The target is a DUF7083 domain-containing protein from Ancylostoma ceylanicum, possibly a single domain of it: MTTVSDEQFQQLLVALASTLQGLPKEENQQSTSAADPAKQFDTLAGRIAQFCYDPDADITFEAWYRRHVDIFTSDAKLLDEATRICLLLHKLDAASYEKYVSFILPQTPQRVKFDDAVNMAVQLSIQ

The starting design is a 63-residue minibinder: SGEDRRRLRRFFNEHAFTMLQFLEFYQAGDEENAEFFALLIRFLFRRDPEMARIFARVVRENN

Co-folded model of the target and the binder:
Amino acid sequence: MTTVSDEQFQQLLVALASTLQGLPKEENQQSTSAADPAKQFDTLAGRIAQFCYDPDADITFEAWYRRHVDIFTSDAKLLDEATRICLLLHKLDAASYEKYVSFILPQTPQRVKFDDAVNMAVQLSIQ
Amino acid sequence: SGEDRRRLRRFFNEHAFTMLQFLEFYQAGDEENAEFFALLIRFLFRRDPEMARIFARVVRENN
Repeated sequence: MTTVSDEQFQQLLVALASTLQGLPKEENQQSTSAADPAKQFDTLAGRIAQFCYDPDADITFEAWYRRHVDIFTSDAKLLDEATRICLLLHKLDAASYEKYVSFILPQTPQRVKFDDAVNMAVQLSIQ
Repeated sequence: SGEDRRRLRRFFNEHAFTMLQFLEFYQAGDEENAEFFALLIRFLFRRDPEMARIFARVVRENN
């Protein structure tokens, strides 16, 4: 069970303030382009069910991915590769997400091609 | 604002794995990995606008 120390909390405030460069905003729904990556991400995320690993109920990563494969392989091709991988990881339950990331690091997750990421997630969910 | 800090700490603890991976890479100067985890964190805030506003207030108070 991991928690953030008082020192880490302060360090995160400084690091995130520097890296995120200001307030996230939801103003101006007048995006002039259908290619707004954040809006595309939100739309696709809403169409994908959250993955919650439950092998007793036959809920495995492979079964879940197969149900959404058209979204990931066709609709999400509009996203750059890093964003497409973020979409996948965002939909995993916490345990699956942490297992996947721990398996890949220190290699950058976005350097792993999407198809390889899917194959790795399939292998990890069998354990 | 003490409440804001308590809520933000709870949010960081809920996502501690991601936050601490970001921090580790940020402090090590690993820009590529830090940017990837920052992207994940940006989407967390986008999907929780109340928490994004809390974060902004706490950052301003910290200055």

The site has two main parts. One is the target's N-terminal tail and the helix that follows, where F9, L12, L13, L16 and L20 offer a hydrophobic face to the binder's three helices. The other is a patch around target C86, L89, H90 and Y97, bordered by the loop carrying P109, which meets the binder's first and second helices. All structures and effects on binding described here come from computational prediction, with no laboratory measurement behind them. Each step mutates the parent sequence, meaning the best design so far.

If A16S goes ahead, the parent sequence is predicted to be matched as a binder. In the binder's first helix, A16 rests against T2 of the target's tail, while serine only grazes T2 and V4. The added hydroxyl finds no hydrogen-bond partner on the target, and the small change seems to matter little at this edge. Alanine stays.

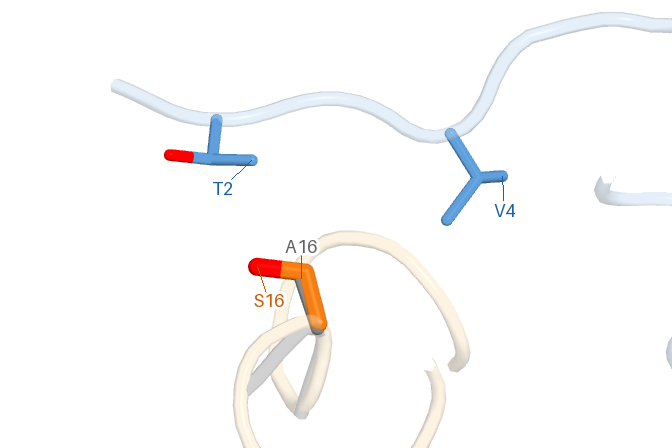
A16S beside target T2 and V4, with the old side chain in gray, the new one in orange and target residues in blue. The close-ups each come from a single predicted structure, whose polar contacts are dashed; a bond that most other predictions lack is treated as absent in the text.

Against the parent sequence, T18N likely loses on predicted binding. Binder T18, also in the first helix, hydrogen bonds to target Y97. Asparagine keeps that bond and even adds packing against the tyrosine, but elsewhere binder F36 loses touch with target I85 and C86, and binder N33 loses its bond to the backbone of target P106. The larger amide may satisfy Y97 only by nudging the neighboring helix out of position. Threonine is retained.

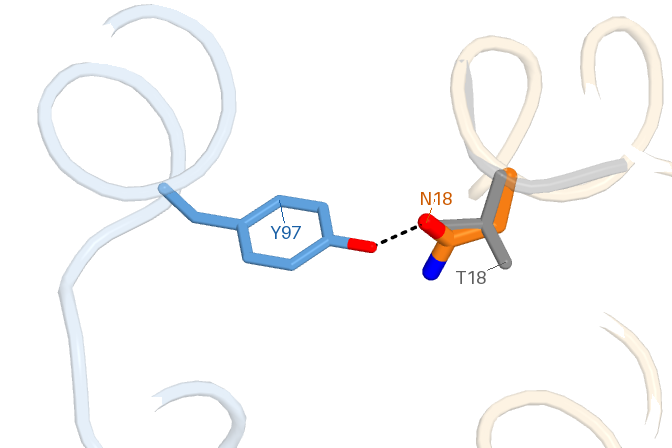
T18N shown with target Y97.

The next variant, L20K+F43V, is computed to stabilize binding. In the first helix, binder L20 lies against target V4 and Q8. Lysine keeps the V4 contact and hydrogen bonds to the backbone of T3, a sensible arrangement for a long aliphatic stem with a polar tip. In the second helix, valine preserves the contact F43 made with target F41 and also touches H90. Meanwhile binder R42 gains a bond to the backbone of target T19, and binder R47 loses its bond to H90. Either mutation could account for the gain, and both pass into the new parent sequence.

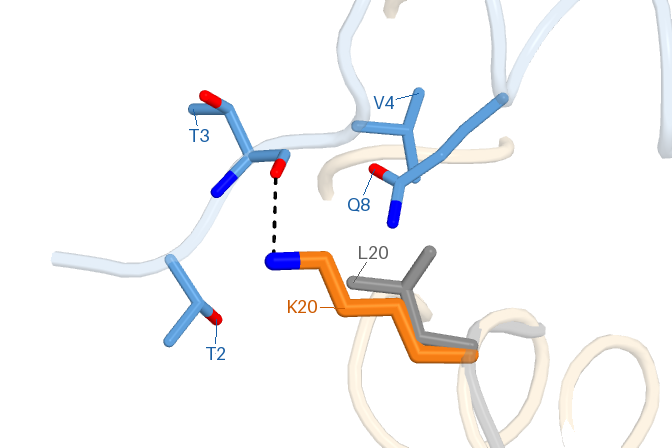
L20K among target T2, T3, V4 and Q8.

With L39M, the model expects a binder on a par with the parent sequence. L39, in the binder's second helix, contacts target C86, and the longer methionine reaches A82 as well. Both are hydrophobic, and the extra reach brings no evident benefit, so leucine remains.

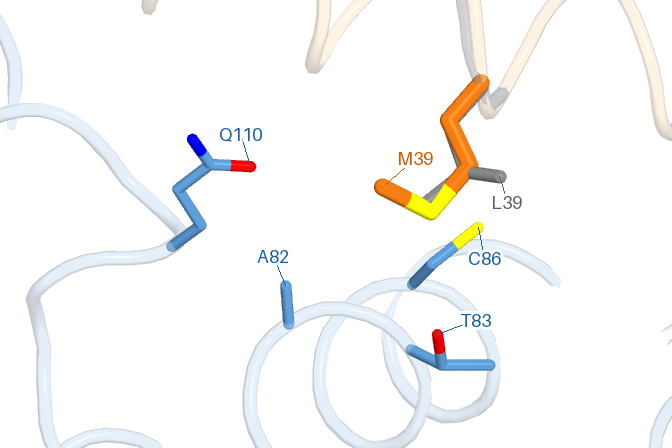
L39M near target A82, T83, C86 and Q110.

Set against the parent sequence, L40M is a predicted win on binding. Leucine at this second-helix position touches target C86 and Y97. Methionine holds on to both, extends to L89 and H90, and makes a hydrogen bond to H90 through its backbone. Binder L39 and L44 also pick up contacts with target A82 and H90, respectively. An unbranched, flexible side chain probably fills this recess better than the forked end of leucine, letting the helix settle closer. M40 is carried forward.

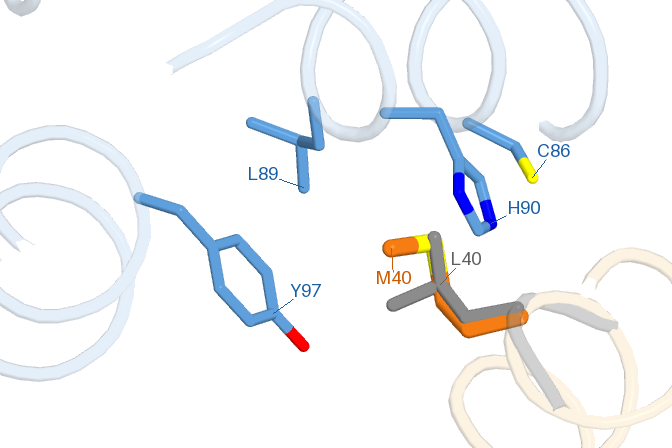
L40M with target C86, L89, H90 and Y97.

For F17H+F37W, the computed verdict is strongly destabilizing for binding. Binder F17, in the first helix, lies across target Y97, E98 and V101, whereas histidine makes no lasting contact with the target. In the second helix, tryptophan keeps the contact F37 had with target V101 and adds L105, but binder F25 loses L105 and binder E32 loses its salt bridge to target R111. The smaller, more polar ring at 17 may abandon a useful surface, or the bulky indole at 37 may displace its neighbors. This step cannot separate the two, and neither mutation is kept.

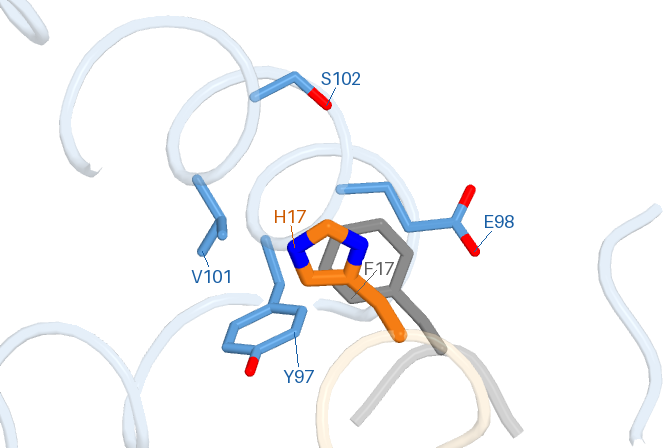
F17H beside target Y97, E98, V101 and S102.

Should F37Y go ahead, the parent sequence is expected to be outperformed as a binder. The ring trades its contact with target V101 for one with P109, and aromatic rings often sit well against proline. Binder N33 gains a hydrogen bond to target Q110 while giving up the one to the P106 backbone, and binder F36 reaches target A82. Binder F25 and E32 let go of target L105 and T108, respectively. The new hydroxyl makes no hydrogen bond to the target, so the benefit may come from reseating the second helix against this loop. Y37 joins the parent sequence.

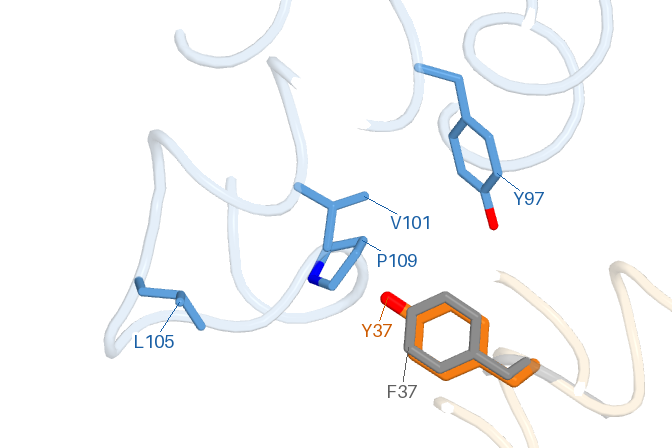
F37Y with target Y97, V101, L105 and P109.

Compared with the parent sequence, F45H likely ties on modelled binding. F45, in the binder's second helix, leans on target L20, while histidine merely brushes target L20 and L23. Weakening this hydrophobic contact has no clear cost, which suggests it is peripheral. Phenylalanine stays.

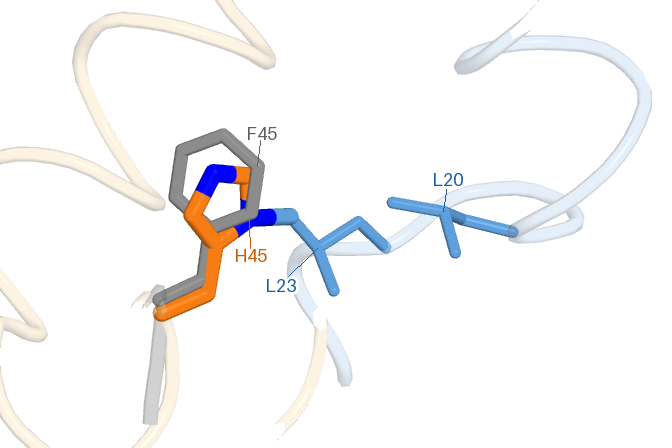
F45H near target L20 and L23.

R42T comes out as neutral for predicted binding. From the second helix, binder R42 hydrogen bonds to the backbone of target T19 and lies along target L20. Threonine loses the bond and only skims the leucine. Evidently little depends on that bond, perhaps because water can replace it and a long arginine pays to be held still. R42 remains in place.

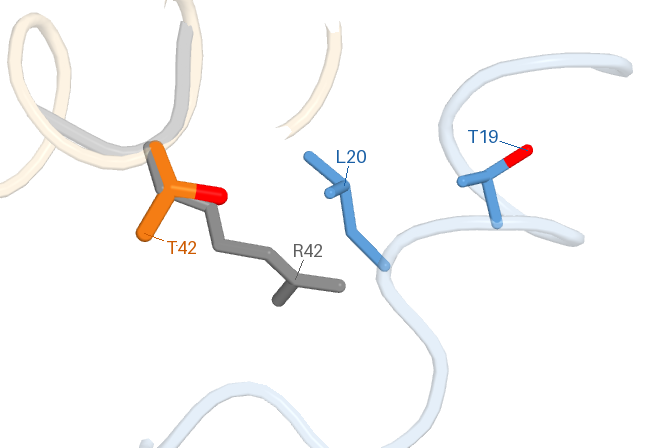
R42T beside target T19 and L20.

If F36M is made, the parent sequence is predicted to be the better binder by a wide margin. Binder F36 nestles among target A82, I85, C86, L89, P109 and Q110. Methionine loses A82 and I85, and the disturbance spreads: binder F17 comes off target V101 and binder T18 loses its bond to target Y97. New hydrogen bonds from binder Y37 to target Y97 and from binder N33 to the target's Q110 backbone do not compensate. This pocket appears to need the breadth and rigidity of a ring, with hydrophobicity alone being insufficient. F36 is kept.

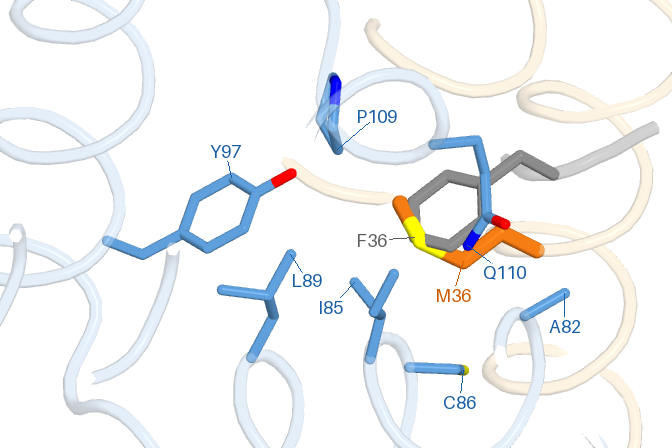
F36M among target A82, I85, C86, L89, Y97, P109 and Q110.

Against the parent sequence, M40Q loses heavily on computed binding. Glutamine still touches target C86 and Y97 and even hydrogen bonds to the tyrosine, but it gives up L89 and H90. Binder N33 also loses its bond to target Q110, though binder E32 gains one through its backbone. Glutamine is about as long as methionine, so polarity is the probable trouble: an amide is costly to strip of water in a largely nonpolar recess. Together with the leucine result, this suggests that position 40 needs both reach and hydrophobic character. Methionine stays.

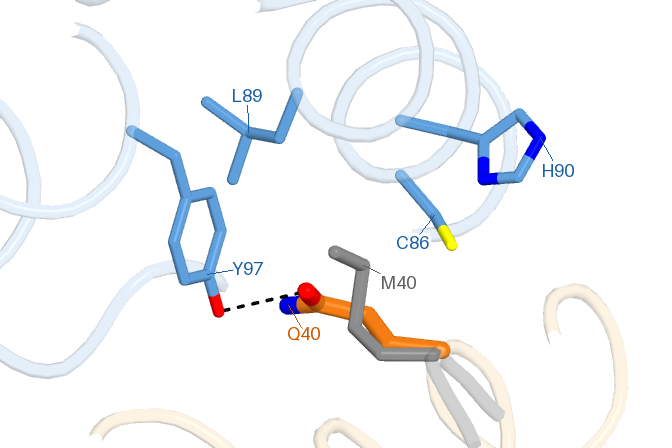
M40Q with target C86, L89, H90 and Y97.

The prediction for R42K is neutral for binding. Lysine keeps the binder's contact with target L20 but drops the bond to the T19 backbone, and binder E32 gains a bond to target Q110. This agrees with the threonine result, as neither the guanidinium group nor its hydrogen bond seems necessary. The parent sequence is unchanged.

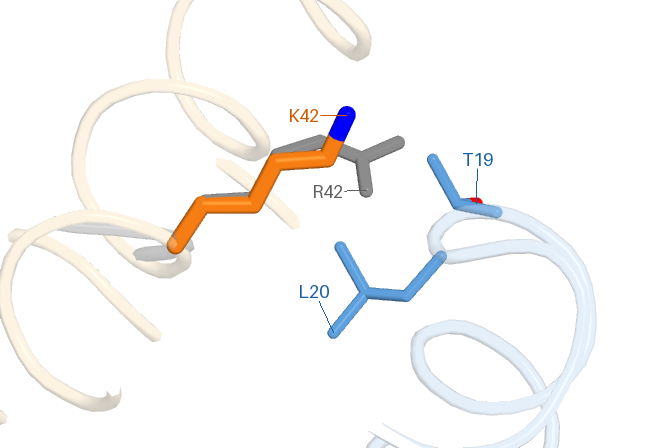
R42K beside target T19 and L20.

With R9K+F22Y, both in the binder's first helix, the parent sequence is expected to be equalled as a binder. Lysine preserves the salt bridge R9 made with target D6 and its contact with F9. Tyrosine covers the same target residues as F22, namely L12, A15, L16 and T19, and adds hydrogen bonds to T19 and the A15 backbone. Both swaps conserve the main interactions, although the pair could conceal offsetting effects. Neither is adopted.

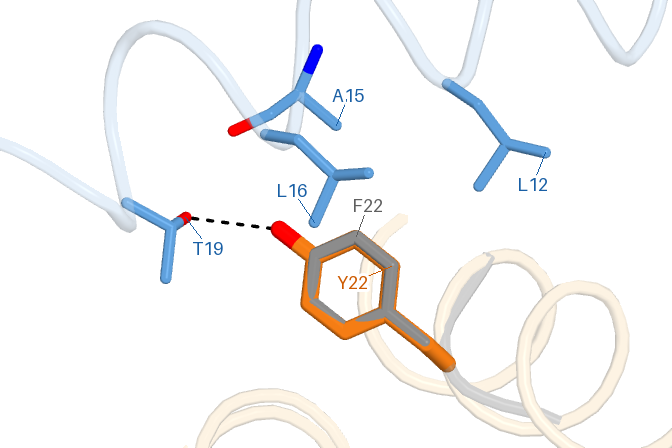
F22Y with target L12, A15, L16 and T19.

Relative to the parent sequence, K20Q+L39M is a likely draw on predicted binding. Glutamine at binder position 20 keeps the bond to the target's T3 backbone and exchanges the V4 contact for a hydrogen bond to Q8. Methionine at 39 spreads from target C86 onto A82 and T83. Since L39M was neutral alone on an earlier parent, the simplest reading is that position 20 can do without its positive charge. K20 and L39 both stay.

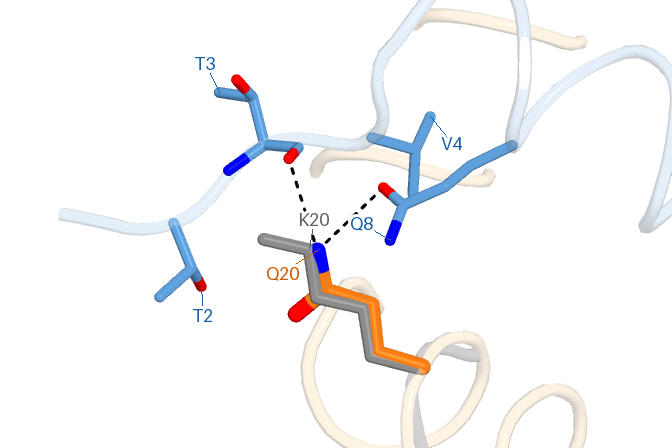
K20Q among target T2, T3, V4 and Q8.

On its own, F22Y is modelled as neutral for binding. The ring again keeps the contacts of phenylalanine, and the bonds to target T19 and the A15 backbone reappear. They may simply replace bonds those groups would otherwise make with water. The result also suggests that R9K was harmless in the earlier pair. F22 is retained.

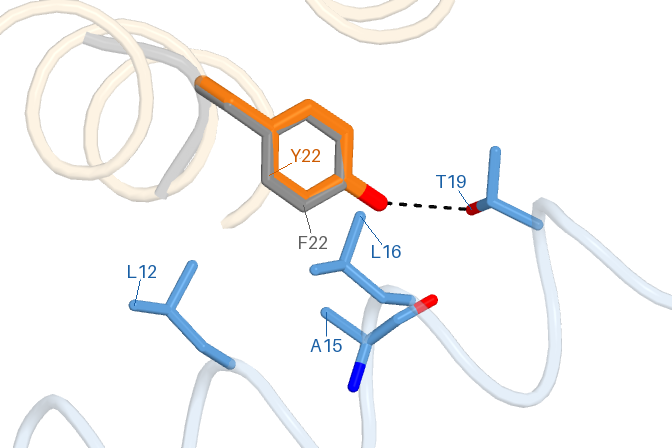
F22Y against target L12, A15, L16 and T19.

If N62Q goes ahead, the model again expects a match for the parent sequence. Near the end of the binder's third helix, N62 hydrogen bonds to target Q10, whereas the longer glutamine rests on target L13 instead. One modest edge contact seems to substitute for another, and asparagine stays.

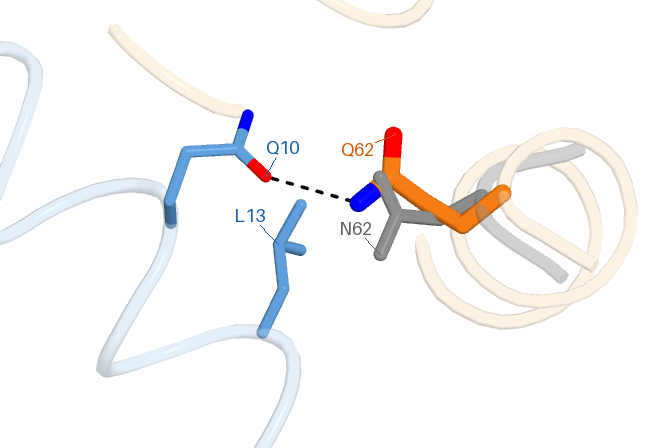
N62Q near target Q10 and L13.

The best design overall carries L20K+F37Y+L40M+F43V. It is predicted to bind far better than the starting design, and its interface is modelled with confidence: SGEDRRRLRRFFNEHAFTMKQFLEFYQAGDEENAEFYALMIRVLFRRDPEMARIFARVVRENN

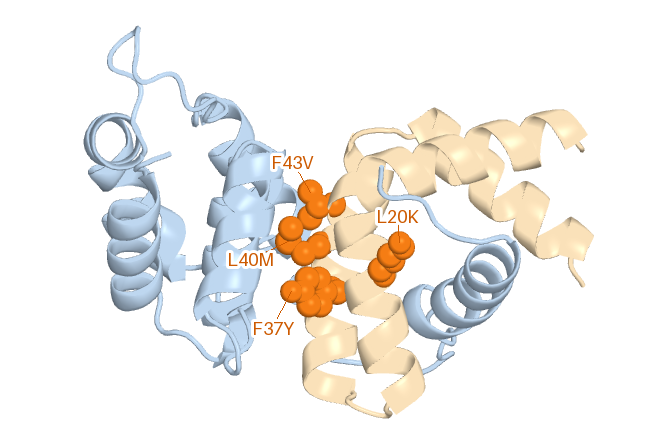
The final complex, with the target in pale blue, the binder in pale orange and side chains that differ from the start as orange spheres.

What the predictions favor on this target is close nonpolar packing from the binder's second helix into the patch around target C86. That means phenylalanine at binder 36, methionine at 40 reaching target L89 and H90, and tyrosine at 37 against target P109. Next to them, the compact T18 is preferred for bonding to target Y97, and F17 is worth preserving, though it was only changed in a pair. K20 and V43 are likewise supported only together. Binder F12, M19, F22, I41 and F55 cover the target's N-terminal helix in the model, but of these only position 22 was varied, and it accepts phenylalanine or tyrosine.

Binder positions 9, 16, 39, 42, 45 and 62 tolerate the substitutions tried, with no predicted gain. The changes to avoid are removing the ring at 36, putting an amide at 40 or 18, and combining histidine at 17 with tryptophan at 37. Extra hydrogen bonds do not reliably improve predicted binding here, and they are a poor exchange for packing in the central hydrophobic patch.